# Tuning a minibinder against a DUF4440 protein

The target is a DUF4440 domain-containing protein from Cytophagales, and the binder is a helical miniprotein of 63 residues.

Target sequence: MTAIQEVEQLERQRFAAQISKDYAVLEKIFADDLVYTHSNGHQDSKASYIASIRAGQSRYDQVDIEALSIRPYNDERTALVNGTVRIDLGPGPDGQPLTTRIKYAVVYIKNPQGWQLVLWHAQKQAS

Starting binder: SAEELERKIPEKDRKMVREFAEKLVKRAPKMSSAEIRKSFSGFPLKQQLYIWQRVVDFFAGNQ

Folding the sequences together gives this model.
């Protein structure tokens, strides 16, 4: 697989693991020095972010990827990801879905064991 | 937006509804989506839409 294909697969696997609360997969994908900046500006480490999922603070019921751009650098040892996702928590009181749209950046670094995510930075988009 | 939905609520009720929503989002991490919706199902529809928007905004902000 190409670097772009590998990183896209990991990006999709990571969202799936966040939804299913697959902590073993998240522990493998996240680098130990991860900085996770939420769309509200709060920052977590790897450990505190995974704890936030356990606590229900970070909740993902469904994620639809609307755009995904992956740019390898540094002889395919670094990959910059820019994405747009829609998040859905199910139907509202009027029976209509209420979704929210997040633009984000992610950086993956390739080490001997494979690619790991070192940065998540998101911004909630105006409706 | 939450702000637009709040303006549709009678002014006399806005503080009470806003405070309810603030307390609900603090409990929401420990609740299912169905439990969350049930907790405010007794409000008039305009107020329910506002409360739900506040819950969605809270979880979106934690992305």
């Amino acid at each position: 697989m190409t670097a772009i294909q590998e990183v896209e697969q990991l990006e999709r696997q990571r969202f799936a693991a966040q939804i299913s609360k697959d902590y073993a997969v998240l522990e493998k994908i996240f680098a130990d020095d991860l900085v996770y900046t939420h769309s509200n500006g709060h920052q977590d480490s790897k450990a505190s972010y995974i704890a936030s999922i356990r606590a229900g603070q970070s909740r993902y019921d469904q994620v639809d990827i609307e755009a995904l751009s992956i740019r390898p650098y540094n002889d395919e040892r670094t990959a910059l990801v820019n994405g747009t996702v829609r998040i859905d928590l199910g139907p509202g009181p009027d029976g209509q879905p209420l979704t929210t749209r997040i633009k984000y950046a992610v950086v993956y670094i390739k080490n001997p064991q494979g690619w790991q995510l070192v940065l998540w930075h998101a911004q909630k988009q105006a409706s | 937006s939450a702000e637009e939905l709040e303006r549709k609520i009678p002014e006399k009720d806005r503080k009470m509804v806003r405070e309810f929503a603030e307390k609900l989002v603090k409990r929401a991490p420990k609740m299912s989506s169905a439990e969350i919706r049930k907790s405010f199902s007794g409000f008039p529809l305009k107020q329910q839409l506002y409360i739900w928007q506040r819950v969605v905004d809270f979880f979106a902000g934690n992305q």

The site includes a target loop from Leu89 to Leu98, a largely polar stretch from Gly56 to Asp61, and strand residues such as Tyr36, Ile87 and Trp120. The binder meets it mainly through its fourth helix and C-terminus.

All structures and binding effects here are computed, not measured. Each variant is compared with the template, the best design so far.

## M31R/S32E

The backbone of binder Met31 hydrogen-bonds to target Arg59, which Ser32 grazes. What happens when both become charged?

Predicted binding goes down, and the model cannot place the binder reliably. An arginine at 31 might repel Arg59, but either swap could be responsible.

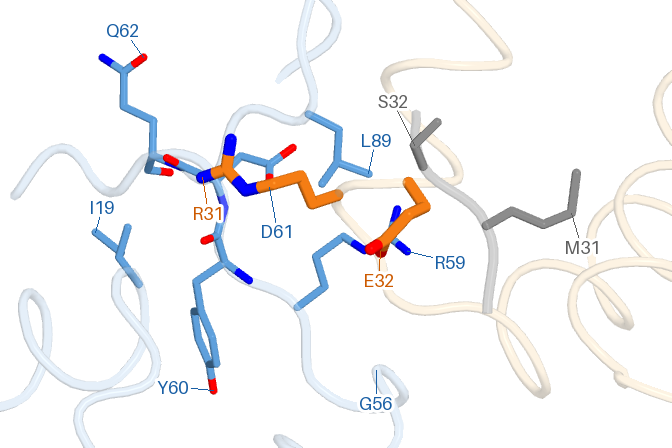
M31R/S32E overlaid on the template's pose near target Arg59 and Asp61, with old side chains gray, new ones orange and target residues blue. Only one of the repeated predictions is pictured each time, with dashes for its possible hydrogen bonds; the description keeps to bonds found in a majority of the models.

## Q48E/V56I

Binder Gln48 rests on target Pro93, and Val56 on Leu89 and Leu98. How do two conservative swaps fare?

The predicted effect is negative, with no dependable pose. Charge beside the proline may be unwelcome, or position 56 may lack room for another carbon.

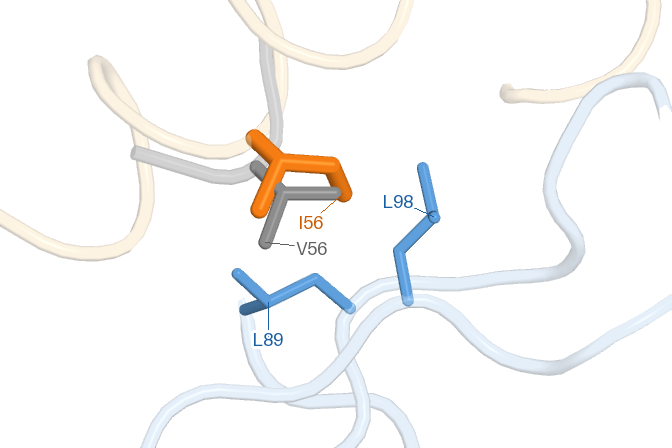
V56I beside target Leu89 and Leu98.

## Q53R/Q63W

Binder Gln53 touches target Leu98. Gln63 lies against target Tyr60, Ile87 and Ile102 and hydrogen-bonds to Tyr36, Arg59, Tyr60 and Trp120. What do larger side chains do here?

They are predicted to boost binding, and this variant becomes the template. Arg53 still touches Leu98. Trp63 keeps the backbone bonds to Tyr36 and Trp120 and nestles among target Phe15, Tyr60, Val63, Val85, Ile87 and Trp120. Filling this hydrophobic pocket probably outweighs the lost hydrogen bonds, though Arg53 may contribute.

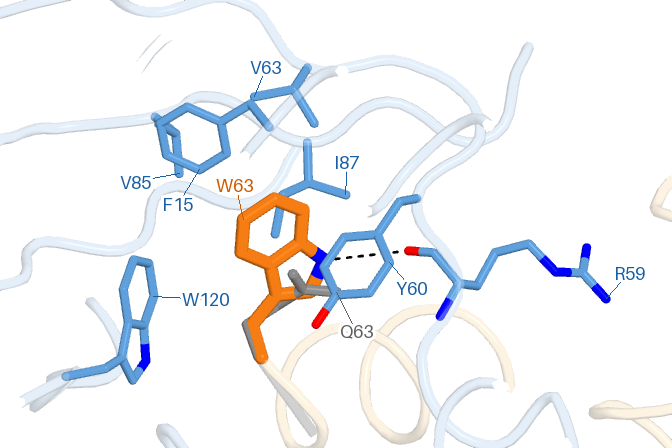
Q63W among target Phe15, Tyr60, Val63, Val85, Ile87 and Trp120.

## F40K/L49K

Binder Phe40 and Leu49 both contact target Pro93, and Leu49 also reaches Asp94. Can lysines stand in for them?

The variant is far less likely to bind, by the model, and its placement is uncertain. Lysine could in principle pair with Asp94, but the proline ring probably needs nonpolar cover.

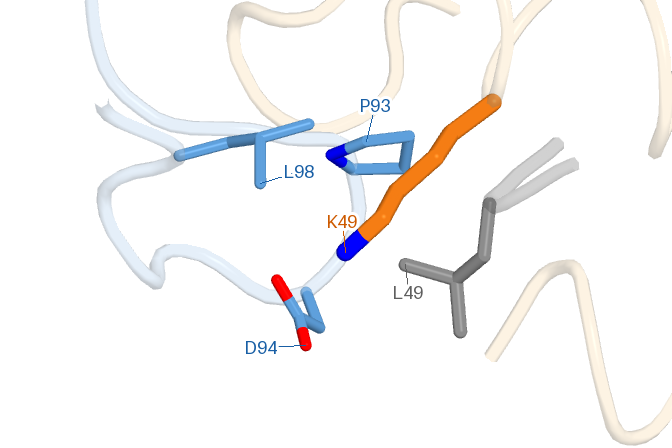
L49K overlaid on the template's pose near target Pro93, Asp94 and Leu98.

## K30S/S32R

Binder Lys30 only brushes target Ala55, as Ser32 does Arg59. Do such marginal positions matter?

Computed binding goes down. Ser30 has no lasting contact, and Arg32 still skims Arg59. Like charges may repel, but the contacts offer little explanation.

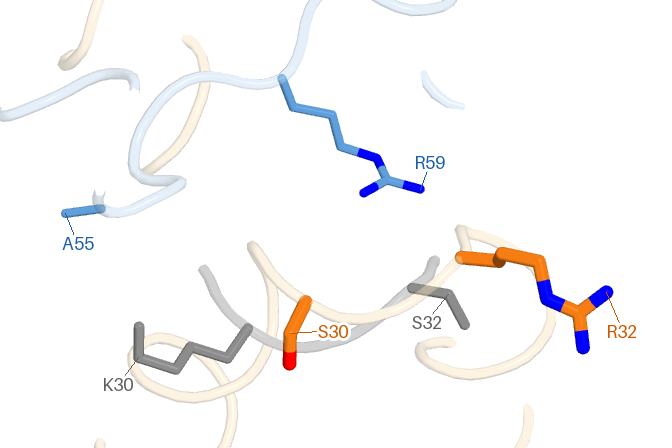
K30S/S32R near target Ala55 and Arg59.

## S32D/F59G

Binder Ser32 sits at the edge of target Arg59, while Phe59 lies against Arg59 and Leu89. What follows from adding an acid and removing the ring?

The variant is predicted to bind more weakly. Asp32 and Gly59 only graze Arg59. Trp63 gains target Gln18 and Ile19 but loses its side-chain contact with Trp120, and binder residues 60 and 62 also lose contacts. Glycine probably leaves a gap and loosens the helix.

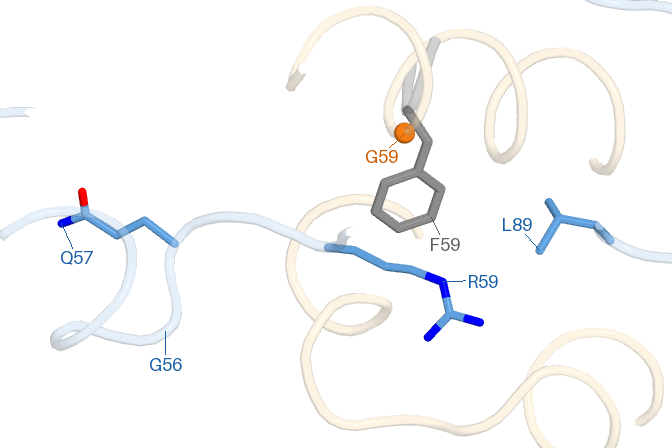
F59G near target Gln57, Arg59 and Leu89.

## P29S/A60N

Binder Pro29 leans on target Gly56 and Gln57. Ala60 touches target Thr100, and its backbone bonds to Ser39. Would polar side chains suit these spots?

They are predicted to diminish binding sharply, and no clear pose emerges. Asparagine may crowd a snug spot, or losing proline may relax the binder's local shape.

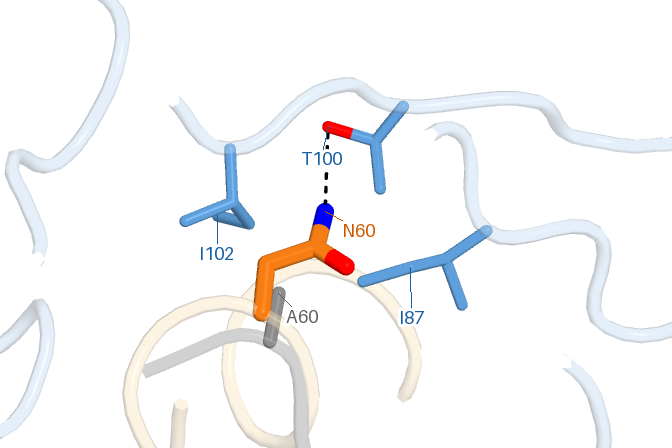
A60N near target Ile87, Thr100 and Ile102.

## Q48V/W63N

Binder Gln48 contacts target Pro93, and Trp63 occupies the pocket. How do smaller residues compare?

Computed binding falls steeply. Val48 still meets Pro93, although binder Phe40 and Leu45 lose it. Asn63 hydrogen-bonds to target Ser39, Tyr60 and Trp120 but gives up most of the nonpolar contacts. Together with the earlier gain from Q53R/Q63W, this suggests the pocket favors a large ring.

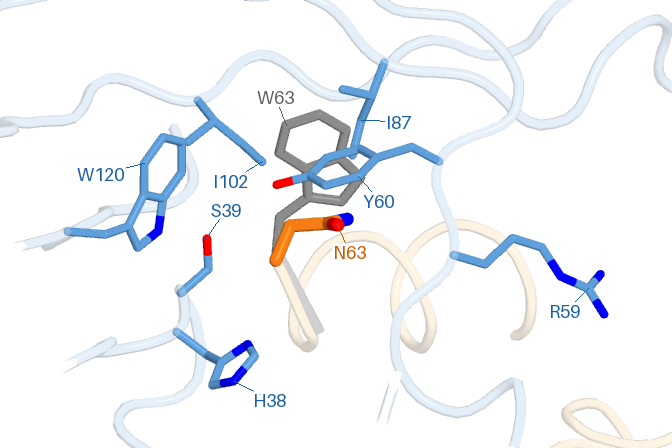
W63N near target Ser39, Tyr60, Ile87 and Trp120.

## L45Q/Q48L

Binder Leu45 touches target Pro93 and Asp94, and Gln48 touches Pro93. What if they trade places?

The predicted effect is negative. Leu48 holds Pro93, but Gln45 hardly reaches the loop and binder Phe40 loses contact, while Arg53 gains a bond to the backbone of target Thr99. The loop's fit seems to depend on where each side chain sits.

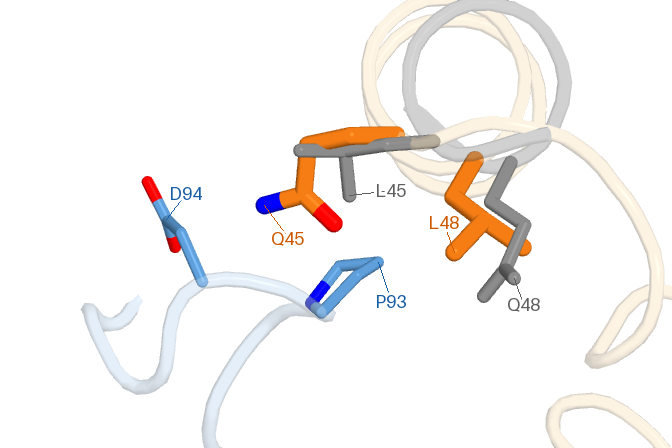
L45Q/Q48L beside target Pro93 and Asp94.

## A28E/R53M

Binder Ala28 offers a backbone hydrogen bond to target Arg59, and Arg53 lies on Leu98. How are glutamate and methionine received?

The model finds binding much less likely and settles on no reliable pose. Methionine should suit a leucine neighbor, so suspicion leans toward Glu28 disturbing the binder near Arg59, though neither swap is tested alone.

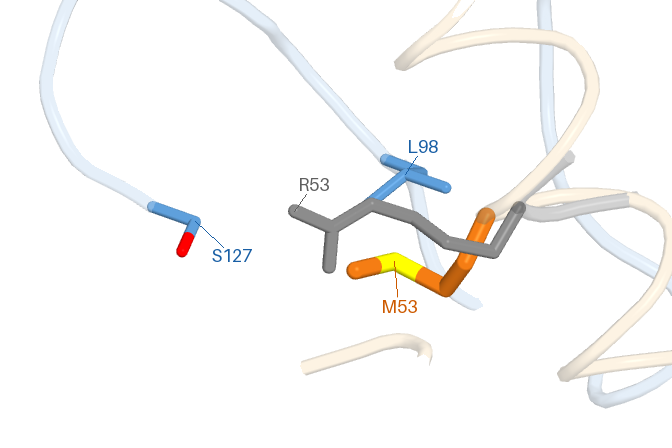
R53M overlaid on the template's pose near target Leu98 and Ser127.

## R53I/N62H

Binder Arg53 contacts target Leu98, while Asn62 hydrogen-bonds to His38, Asn40, Gln57 and Ser58. What changes with isoleucine and histidine?

Predicted binding stays about the same, and the template stands. Ile53 keeps Leu98. His62 loses Asn40 but bonds to Gln57 and retains the backbone bonds to His38 and Ser58. Both positions appear to have some latitude, unless opposite effects cancel.

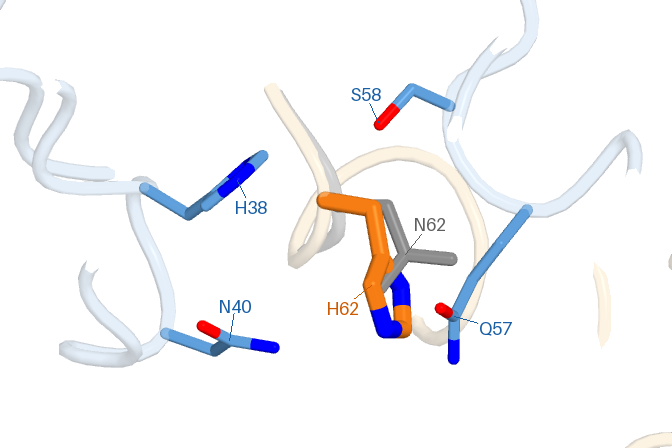
N62H among target His38, Asn40, Gln57 and Ser58.

## L45V/A60S

Binder Leu45 meets target Pro93 and Asp94, and Ala60 meets Ser39 and Thr100. How much can a lost carbon and an added hydroxyl matter?

The variant is predicted to bind far more weakly. Ser60 keeps alanine's contacts, whereas Val45 no longer holds the loop. The shorter reach is the visible loss, though a hydroxyl at 60 may also cost something.

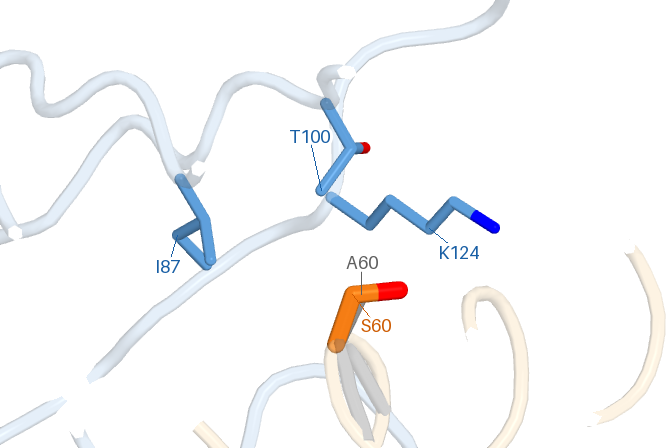
A60S near target Ile87, Thr100 and Lys124.

## S33F/F58Y

Binder Ser33 hydrogen-bonds to target Arg59, and Phe58 has no persistent target contact. What comes of phenylalanine at one and tyrosine at the other?

Computed binding goes up, and both swaps enter the template. Phe33 spreads over target Arg59, Asp61 and Leu89, while Tyr58 just brushes Gln57. Binder Gly61 gains a backbone bond to Ser39, and Ala60 loses Thr100. The broad surface of Phe33 is the likelier source of the gain.

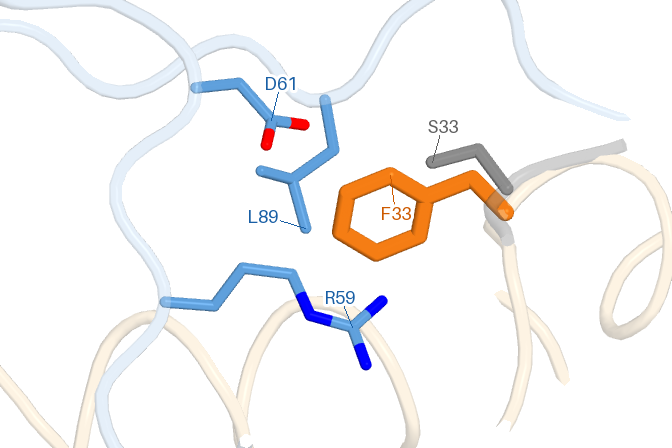
S33F against target Arg59, Asp61 and Leu89.

## M31N/Y58E

Binder Met31 bonds to target Arg59 through its backbone, and Tyr58 grazes Gln57. Are their side chains replaceable?

The swaps are predicted to diminish binding. Asn31 keeps its bond and Glu58 makes no stable contact. Trp63 gains pocket contacts, but binder Pro29 and Gly61 lose backbone bonds and Phe40 leaves target Pro93. The effect may be indirect, perhaps through methionine's support of the binder's fold.

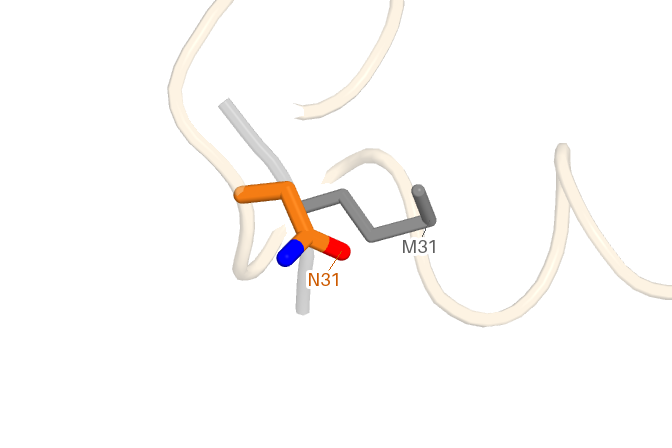
M31N, with no target residue close enough to draw.

## F33Y/V56Y

Binder Phe33 covers target Arg59, Asp61 and Leu89, and Val56 touches Leu89 and Leu98. What do two tyrosines bring?

The predicted effect is strongly negative. Tyr56 adds hydrogen bonds to the backbone of target Ile87 and Thr100, but Tyr33 keeps only Leu89, and binder Pro29, Arg37 and Gly61 lose bonds. Bulk at 56 may push the partners out of register, which would also fit the Q48E/V56I result.

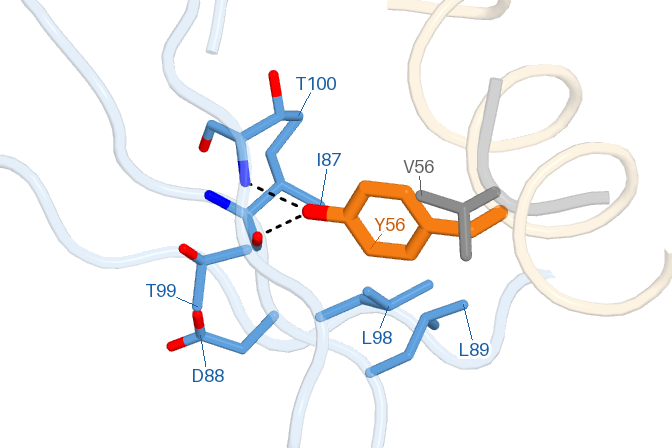
V56Y among target Ile87, Leu89, Leu98, Thr99 and Thr100.

## L45F/L49I

Binder Leu45 and Leu49 both lie against target Pro93 and Asp94. Will other hydrophobic residues serve?

The variant is less likely to bind, by the model. Both newcomers keep those contacts, while binder Arg37 loses its bond to the backbone of target Leu89. Side-chain shape may matter here, but the contacts say little more.

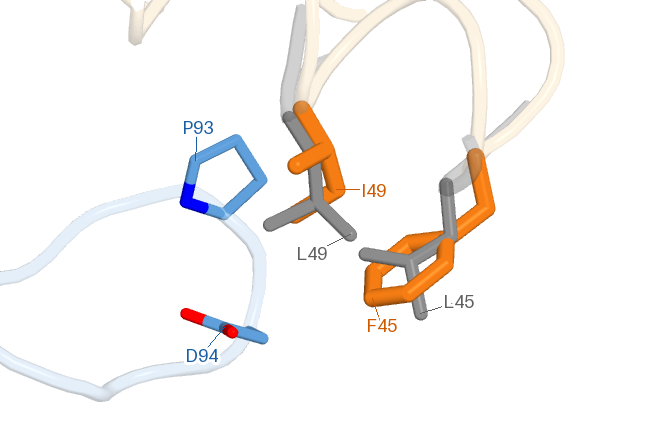
L45F/L49I beside target Pro93 and Asp94.

## F40Y/Y58Q

Binder Phe40 rests on target Pro93, and Tyr58 skims Gln57. What happens when one gains a hydroxyl and the other loses its ring?

The variant is predicted to bind more tightly and becomes the template. Tyr40 stays on Pro93, and Gln58 has no regular target contact. Binder Lys30 gains target Gly56, and Ala60 gains Thr100 and Lys124, while Pro29, Phe33 and Val56 each lose a contact. A small reseating may explain the gain, but neither swap can be singled out.

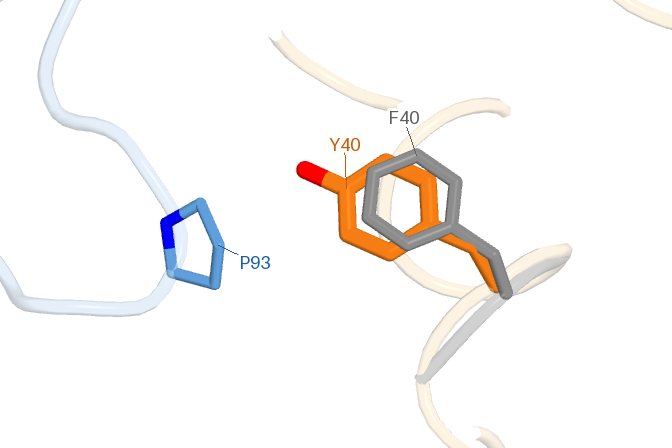
F40Y beside target Pro93.

## What this target wants from a binder

The best design carries S33F/F40Y/Q53R/F58Q/Q63W relative to the start. It is predicted to bind far more tightly, with a confidently modelled interface.

Its sequence: SAEELERKIPEKDRKMVREFAEKLVKRAPKMSFAEIRKSYSGFPLKQQLYIWRRVVDQFAGNW

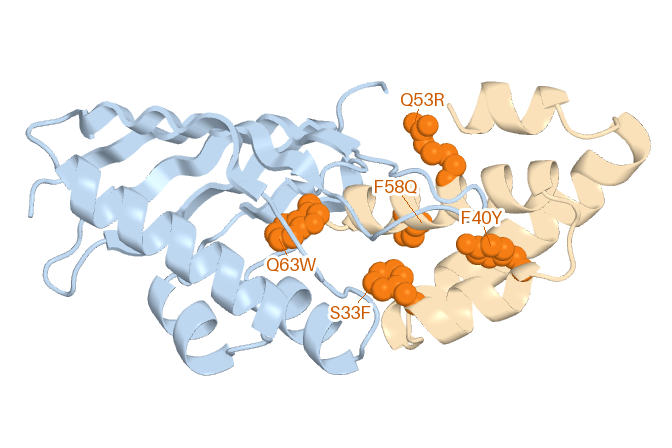
The final complex, with the target pale blue, the binder pale orange and side chains that differ from the start as orange spheres.

Every variant pairs two swaps, so preferences at single positions are inferences. The predictions favor a large aromatic at binder position 63, filling the pocket around target Phe15, Tyr60 and Ile87. Just before it, the backbone of binder residues 60 to 62 bonds to target His38, Ser39 and Asn40, with alanine preferred at 60.

They also favor enclosing target Pro93 with an aromatic at binder position 40, leucines at 45 and 49, Gln48 and Trp52. Target Leu89 and Leu98 suit nonpolar cover from binder Phe33, Phe59 and a compact Val56. Binder Pro29 and Met31 hold target Arg59 through their backbones, and Asp57, never varied, forms a salt bridge with target Lys124. Binder positions 53, 58 and 62 appear to allow some variety.

The predictions disfavor new charges around target Pro93 or at binder positions 28, 31 and 32, extra bulk at 56, and small replacements at 45, 59 or 63. New hydrogen bonds seem a poor trade when they disturb the fit elsewhere.